The binder covers a helix on its target, a RusA family crossover junction endodeoxyribonuclease from Fusobacterium, together with the neighbouring loops. This surface mixes long basic side chains with polar and hydrophobic ones.

Target sequence: MGQGIKQEYLIPFRPPTVNTYWRRSGKNIHLSEKGTAFKRDVKNFMRTQKNKKLSSEPLAVELILNFKGKTKRDIDNYCKGILDSLTGILWEDDSQIIKLNIEKNIGEKEDNFILRVQEV

Starting nanobody (VHH): AVQLQASGGGFVQPGGSLRLSCAASGFTSDDYLVGWFRQAPGKEREFVSAITLSNGFTYYADSVKGRFTISRDNSKNTVYLQMNSLRAEDTATYYCAAGDTESDTFYEEWYWGQGTQVTVSS

Predicted structure:
Amino acid sequence: MGQGIKQEYLIPFRPPTVNTYWRRSGKNIHLSEKGTAFKRDVKNFMRTQKNKKLSSEPLAVELILNFKGKTKRDIDNYCKGILDSLTGILWEDDSQIIKLNIEKNIGEKEDNFILRVQEV
Amino acid sequence: AVQLQASGGGFVQPGGSLRLSCAASGFTSDDYLVGWFRQAPGKEREFVSAITLSNGFTYYADSVKGRFTISRDNSKNTVYLQMNSLRAEDTATYYCAAGDTESDTFYEEWYWGQGTQVTVSS
């Protein structure tokens, strides 16, 4: 039963896919220009938000992806970029996440995503 | 070291306007998030507005959206906060703050300027 910290944020950016977040150059993998911009935008947005806490506990995470328009999108393509962008802000390491729920909405008015985090 | 000099505070009637300025120096990184926090007596310091210097992206607290406008002049290393339609609840000490956006550490502290007083009263 979760009695730990519960946090919720509406993050007003379209998340990148995993293939647009990272770029391969030879044997090396690094952040793409889009990945770098997204991570910076998320960091800057999160610095403006109240009651942030970096957790070292096991976590349940919920993602609600809201996309403008009706483009076909594979829901799992968006997980890694979002989780990477919040590492060091809400959790120390993605391995802390023991439950991950994701839903996708299309035809929305704006691109954004909602992130809910609760210590388990 | 990053230094921030805030100015432009004063006394104004409700519905009036003020423009705050924050002159910055000593940036050692390629990009900063620069903006304003405020603190009224007996209350916690709260975020007001900020702008990313490299790309001009802006952030606003809900309480000031539509009334306050943040802008930058990179040639003068200065960030401005235009405050319109001022209300009594906007009365506070306003602090300019800067955060290094190139740091890998999210919880790196803000650099803080001296406060400038804004008083909205009849």
């Amino acid at each position: 039963m979760g009695q730990g910290i519960k946090q919720e944020y509406l993050i007003p950016f379209r998340p990148p896919t995993v293939n647009t977040y990272w770029r391969r150059s030879g044997k090396n993998i690094h952040l793409s220009e889009k990945g770098t911009a997204f991570k910076r935008d998320v960091k800057n947005f999160m610095r403006t938000q109240k009651n942030k806490k970096l957790s070292s506990e096991p976590l349940a995470v919920e993602l609600i992806l809201n996309f403008k328009g009706k483009t076909k999108r594979d829901i799992d393509n968006y997980c890694k970029g979002i989780l990477d962008s919040l590492t060091g802000i809400l959790w120390e390491d993605d391995s802390q996440i023991i439950k991950l729920n994701i839903e996708k909405n299309i035809g929305e008015k704006e691109d954004n995503f909602i992130l809910r985090v609760q210590e388990v | 070291a990053v230094q921030l000099q805030a100015s432009g505070g004063g006394f104004v009637q409700p519905g009036g306007s003020l423009r705050l300025s924050c002159a910055a120096s000593g940036f050692t990184s390629d990009d900063y998030l620069v903006g304003w926090f405020r603190q009224a007596p007996g209350k916690e310091r709260e975020f007001v507005s900020a702008i990313t210097l490299s790309n001009g992206f802006t952030y606003y607290a809900d309480s000031v959206k539509g009334r306050f406008t943040i802008s930058r002049d990179n040639s003068k290393n200065t960030v401005y906060l235009q405050m319109n339609s001022l209300r009594a609840e906007d009365t506070a000490t306003y602090y300019c703050a800067a955060g290094d956006t190139e740091s890998d550490t999210f919880y790196e502290e803000w650099y803080w300027g001296q406060g400038t007083q804004v008083t909205v009263s009849s």

Residues are numbered sequentially along each chain, not by an antibody scheme. All structures and binding effects here come from computation, not experiment.

At the start, the binder's L33 (CDR1), T52 and Y59 (CDR2) gather around N44 on the target helix. In CDR3, F106 lies against target K43, M46, R47, K52 and I89, while Y107 reaches target L54 and I89. Each round modifies the incumbent, the best design so far.

Round 1 combines L33T, F57L and E109Q, and is predicted to be damaging. L33 rests on target N44 and F57 on target F13, whereas E109 only grazes target R47. Smaller side chains may loosen that packing, but the variant cannot be placed reliably.

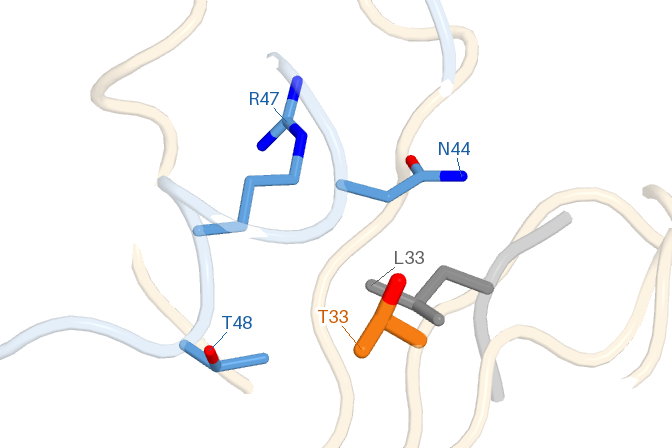
L33T near target N44, R47 and T48, with the old side chain gray, the new one orange and target residues blue. In every panel, a dashed line is a polar contact in that particular model; a bond that most other predictions lack is treated as absent in the text.

In round 2, L33Y, F57P and F106R are predicted to be severely damaging. No dependable pose emerges. Arginine would bring positive charge among the target's K43, R47 and K52, where F106 fits, although either other replacement could contribute.

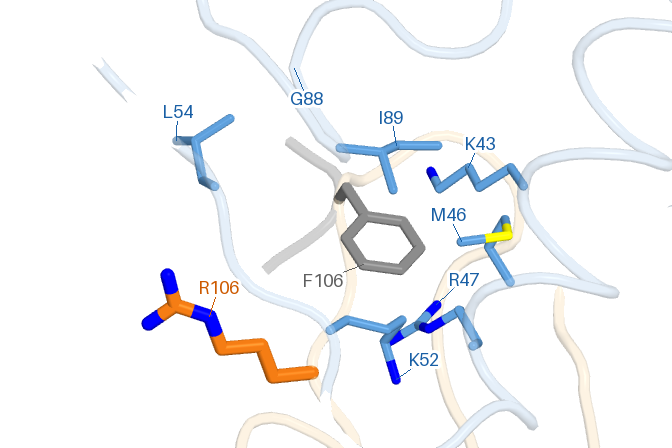
F106R overlaid on the earlier pose, among target K43, M46, R47, K52 and I89.

Round 3 pairs T101E with F106E, and the prediction is again damaging, with the binding geometry unresolved. T101 only brushes target K43 and N44, so suspicion falls on F106. A complementary charge probably cannot replace a ring lying against methionine, isoleucine and the hydrocarbon stems of basic residues.

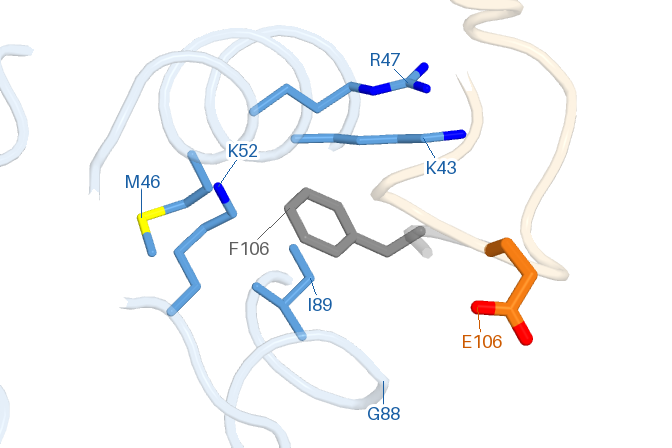
F106E overlaid on the earlier pose, among target K43, M46, R47, K52 and I89.

L33H and T101D, in round 4, are predicted to be strongly damaging. Both increase polarity near target N44, and histidine may lose leucine's packing there. Without a trustworthy pose, this remains conjecture.

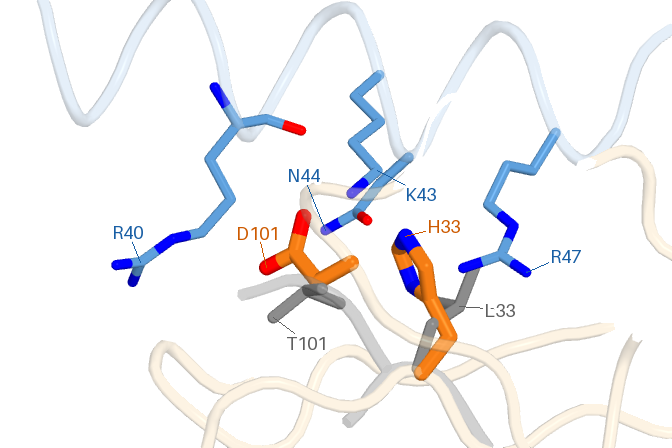
T101D and L33H overlaid on the earlier pose, near target R40, K43, N44 and R47.

Round 5 brings T52D and E109Y, a pair predicted to be damaging. It removes the threonine that hydrogen-bonds to target N44 and puts a bulky ring in place of an acid near target R47. The new contacts are uncertain, and the starting design remains the incumbent.

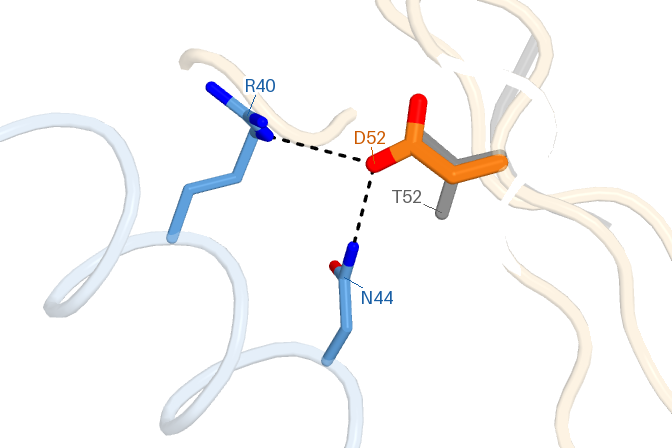
T52D beside target R40 and N44.

Round 6 introduces Y59F and G99V and is predicted to be highly advantageous. Without the hydroxyl, residue 59 keeps target N44 and F45 and trades target T48 for F13, plausibly settling better among aromatic neighbours. V99 in CDR3, like the glycine, hardly meets target R47.

Elsewhere, F57, T101 and Y107 gain packing against target D41, R47 and K52, respectively, while T52, D100 and S103 lose hydrogen bonds. Neither replacement can be credited alone, and both carry forward.

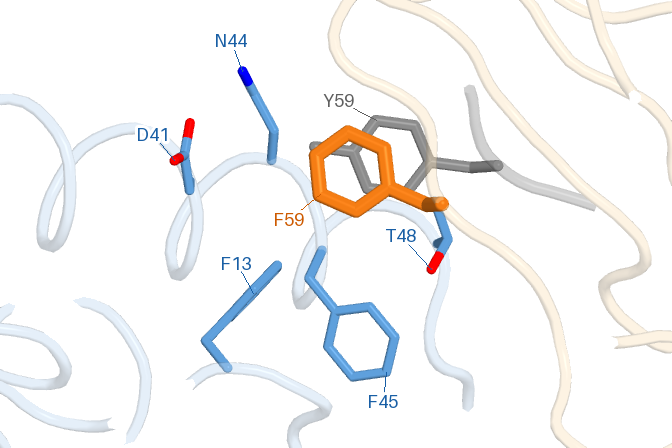
Y59F among target F13, D41, N44, F45 and T48.

In round 7, E108Y with W110D is predicted to be very damaging, leaving no reliable pose. E108 makes little contact, but W110 lies on target R47 and T48 and hydrogen-bonds to that arginine's backbone. Aspartate offers neither the broad ring nor its hydrogen-bond donor, a likely source of the loss.

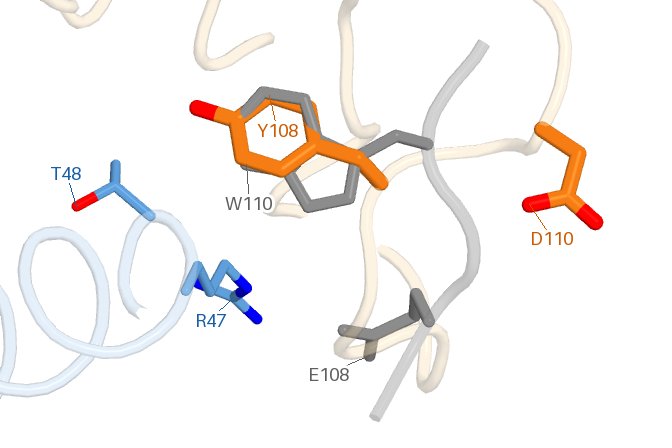
W110D and E108Y overlaid on the earlier pose, beside target R47 and T48.

Round 8 tries S103Y, F106W and W110Y, together predicted to be heavily damaging. S103 sits at the fringe of target K43 and R47, while the two rings pack extensively. Ring size and shape may matter beyond aromatic character, though no convincing pose shows how.

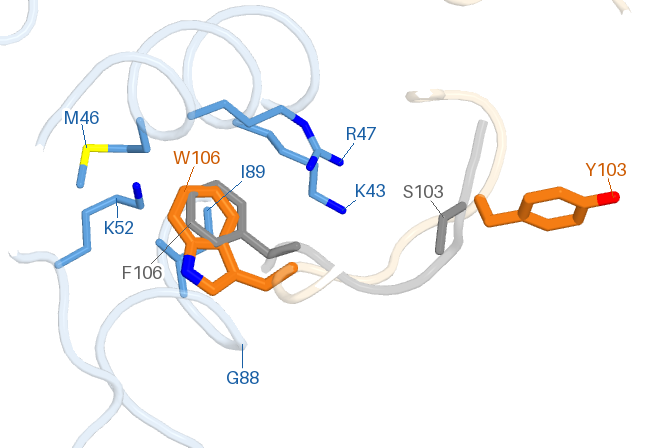
F106W and S103Y near target K43, M46, R47, K52 and I89.

For round 9, V99Q and D100G are predicted to be tolerated, with no clear change. Both positions go from grazing target R47 to hydrogen-bonding with it, G100 through its backbone. The new bonds may merely repay the cost of displacing water, and the incumbent stays.

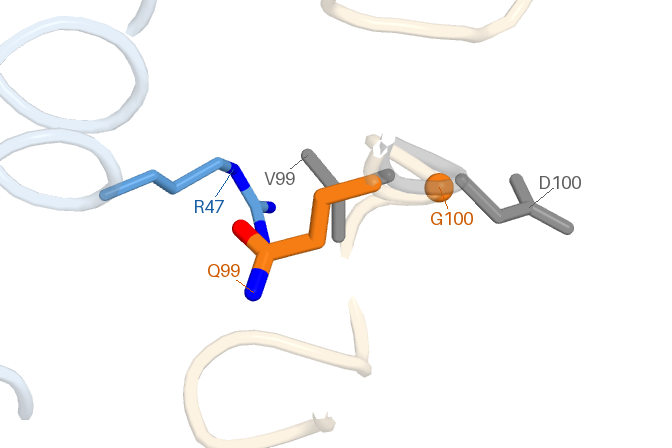
V99Q and D100G beside target R47.

Round 10 makes T52P, F57N and S103G, and is predicted to be advantageous. F57 lay against target F13 and D41; N57 gives up the former but hydrogen-bonds to the aspartate through both side chain and backbone. An amide suits that acidic partner and may explain the gain, although P52 and G103, still marginal contacts, could influence loop shape. All three enter the incumbent.

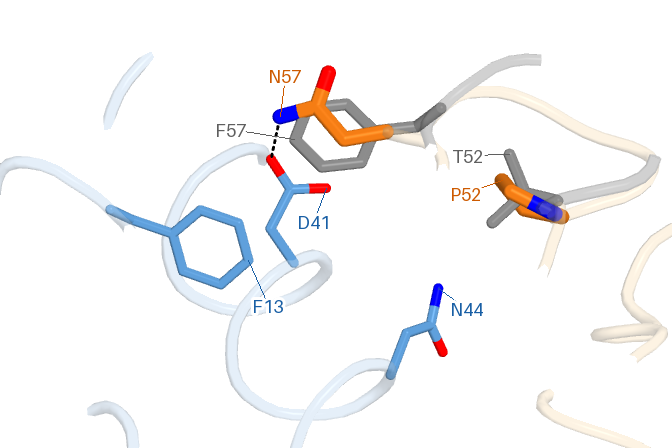
F57N and T52P near target F13, D41 and N44.

A50Y, G56E and T101H follow in round 11 and are predicted to be damaging. Y50 reaches target N44, F45 and T48, where alanine made scant contact. H101 leaves target R47 for R40, K43 and N44, and E56 finds no steady partner. Meanwhile N57 loses its packing and backbone hydrogen bond with target D41, which may outweigh the additions.

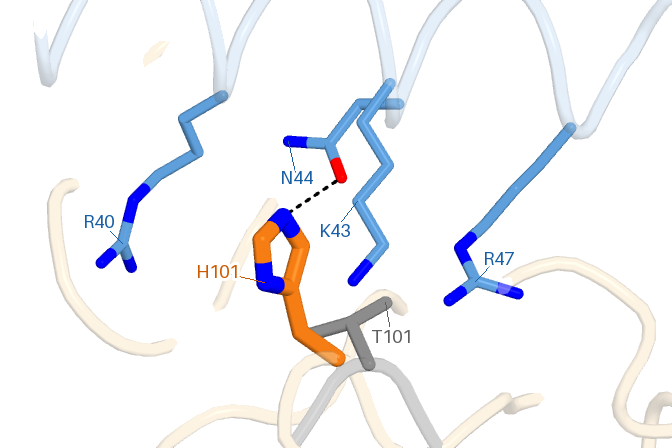
T101H among target R40, K43, N44 and R47.

Round 12, D100Q with Y107W, is predicted to be advantageous. W107 retains tyrosine's packing on target K52, L54 and I89, but hydrogen-bonds to the target backbone at G88 instead of L54 and I89. The larger ring may fit these loops better. Q100 just reaches target R47, whereas D100 had no stable contact. Both replacements are kept.

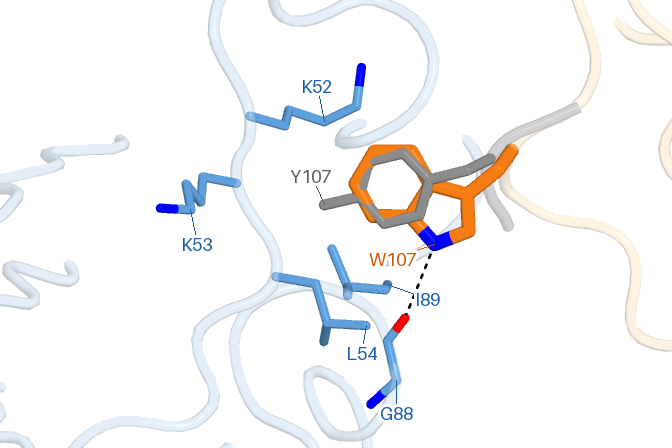
Y107W against target K52, K53, L54, G88 and I89.

In round 13, the prediction for L33K and F59L is severely damaging, with no credible pose. L33 now touches target N44 and R47, so lysine would put like charges together. Leucine also removes the ring spanning target F13, N44, F45 and T48.

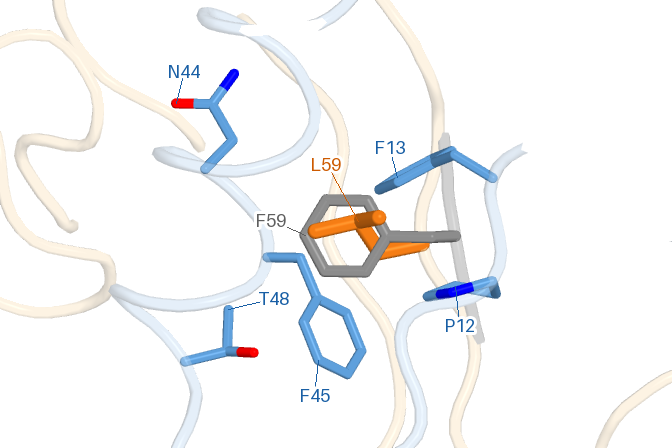
F59L overlaid on the earlier pose, near target F13, N44, F45 and T48.

Round 14 combines F59L with L33V and N57P, and is predicted to be tolerated, about level with the incumbent, which stays. L59 retains only target F45, V33 keeps target N44, and P57 exchanges hydrogen bonds for packing on target F13 and D41. Leucine is thus acceptable at 59 in this company, which suggests that L33K was the larger problem in round 13.

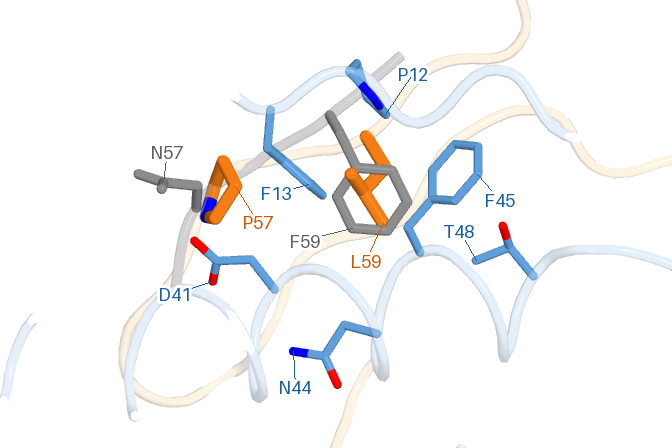
F59L and N57P near target F13, D41, N44, F45 and T48.

F59Y and F106L, in round 15, are predicted to be damaging. L106 keeps all of phenylalanine's partners, though with less surface. Y59 hydrogen-bonds to target D41 and N44 but leaves target F13, F45 and T48, while the binder's N55 and N57 lose backbone hydrogen bonds. The hydroxyl may draw CDR2 into a poorer arrangement, consistent with round 6.

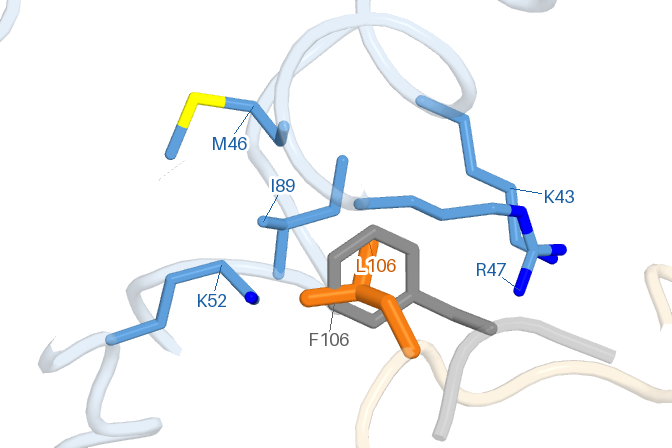
F106L among target K43, M46, R47, K52 and I89.

Round 16 tests N57R and T101I, predicted to be tolerated without benefit. R57 forms a salt bridge with target D41 in place of asparagine's hydrogen bonds, and I101 rests on target R47 as threonine did. N55 loses its hold on target R40, perhaps offsetting any gain. Neither replacement is kept.

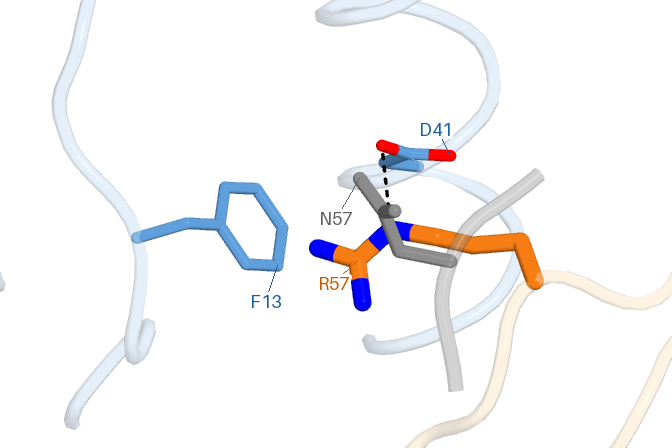
N57R beside target F13 and D41.

In round 17, F59N with F106L is predicted to be strongly damaging, and the variant has no dependable placement. Rings are lost both beside target F45 and beside target M46. Since round 15 also contains F106L, the steeper fall suggests that small, polar asparagine suits position 59 less well than tyrosine.

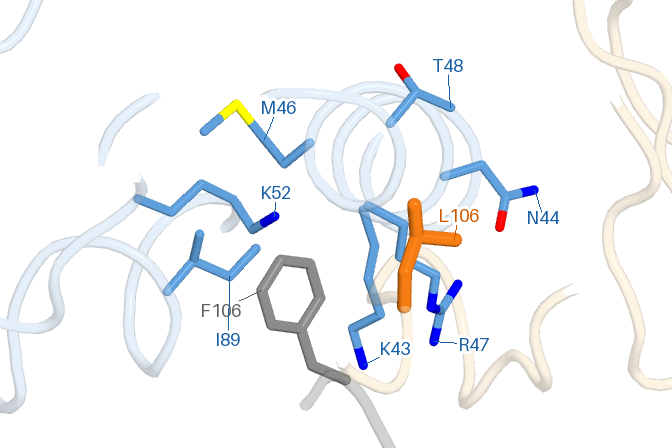
F106L overlaid on the earlier pose, near target K43, M46, R47, K52 and I89.

The best design is the incumbent from round 12, predicted to bind far better than the start. It carries T52P, F57N, Y59F, G99V, D100Q, S103G and Y107W.

Final sequence: AVQLQASGGGFVQPGGSLRLSCAASGFTSDDYLVGWFRQAPGKEREFVSAIPLSNGNTFYADSVKGRFTISRDNSKNTVYLQMNSLRAEDTATYYCAAVQTEGDTFWEEWYWGQGTQVTVSS

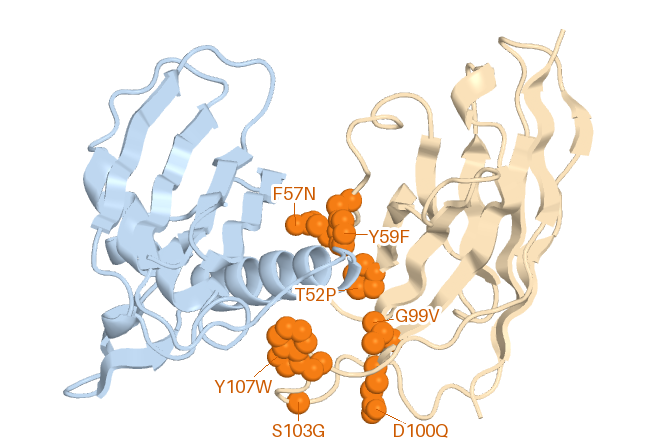
The final complex, with the target pale blue, the binder pale orange and side chains that differ from the start as orange spheres.

Against this target, the predictions favor an interface carried by well-fitted rings: F59 beside target F13 and F45, F106 against target M46, I89 and the surrounding basic stems, W107 on the target loops, and W110 over target R47 and T48. They also favor an aliphatic residue at binder position 33 and a partner for target D41 at position 57, where asparagine serves and proline or arginine is tolerated in combination.

They disfavor charge at binder positions 33, 106 and 110, polar groups at 59, and resizing the rings at 106 and 110, although these lessons all come from grouped replacements. Extra hydrogen bonds or opposite charges bring no automatic predicted gain, especially when they displace existing packing.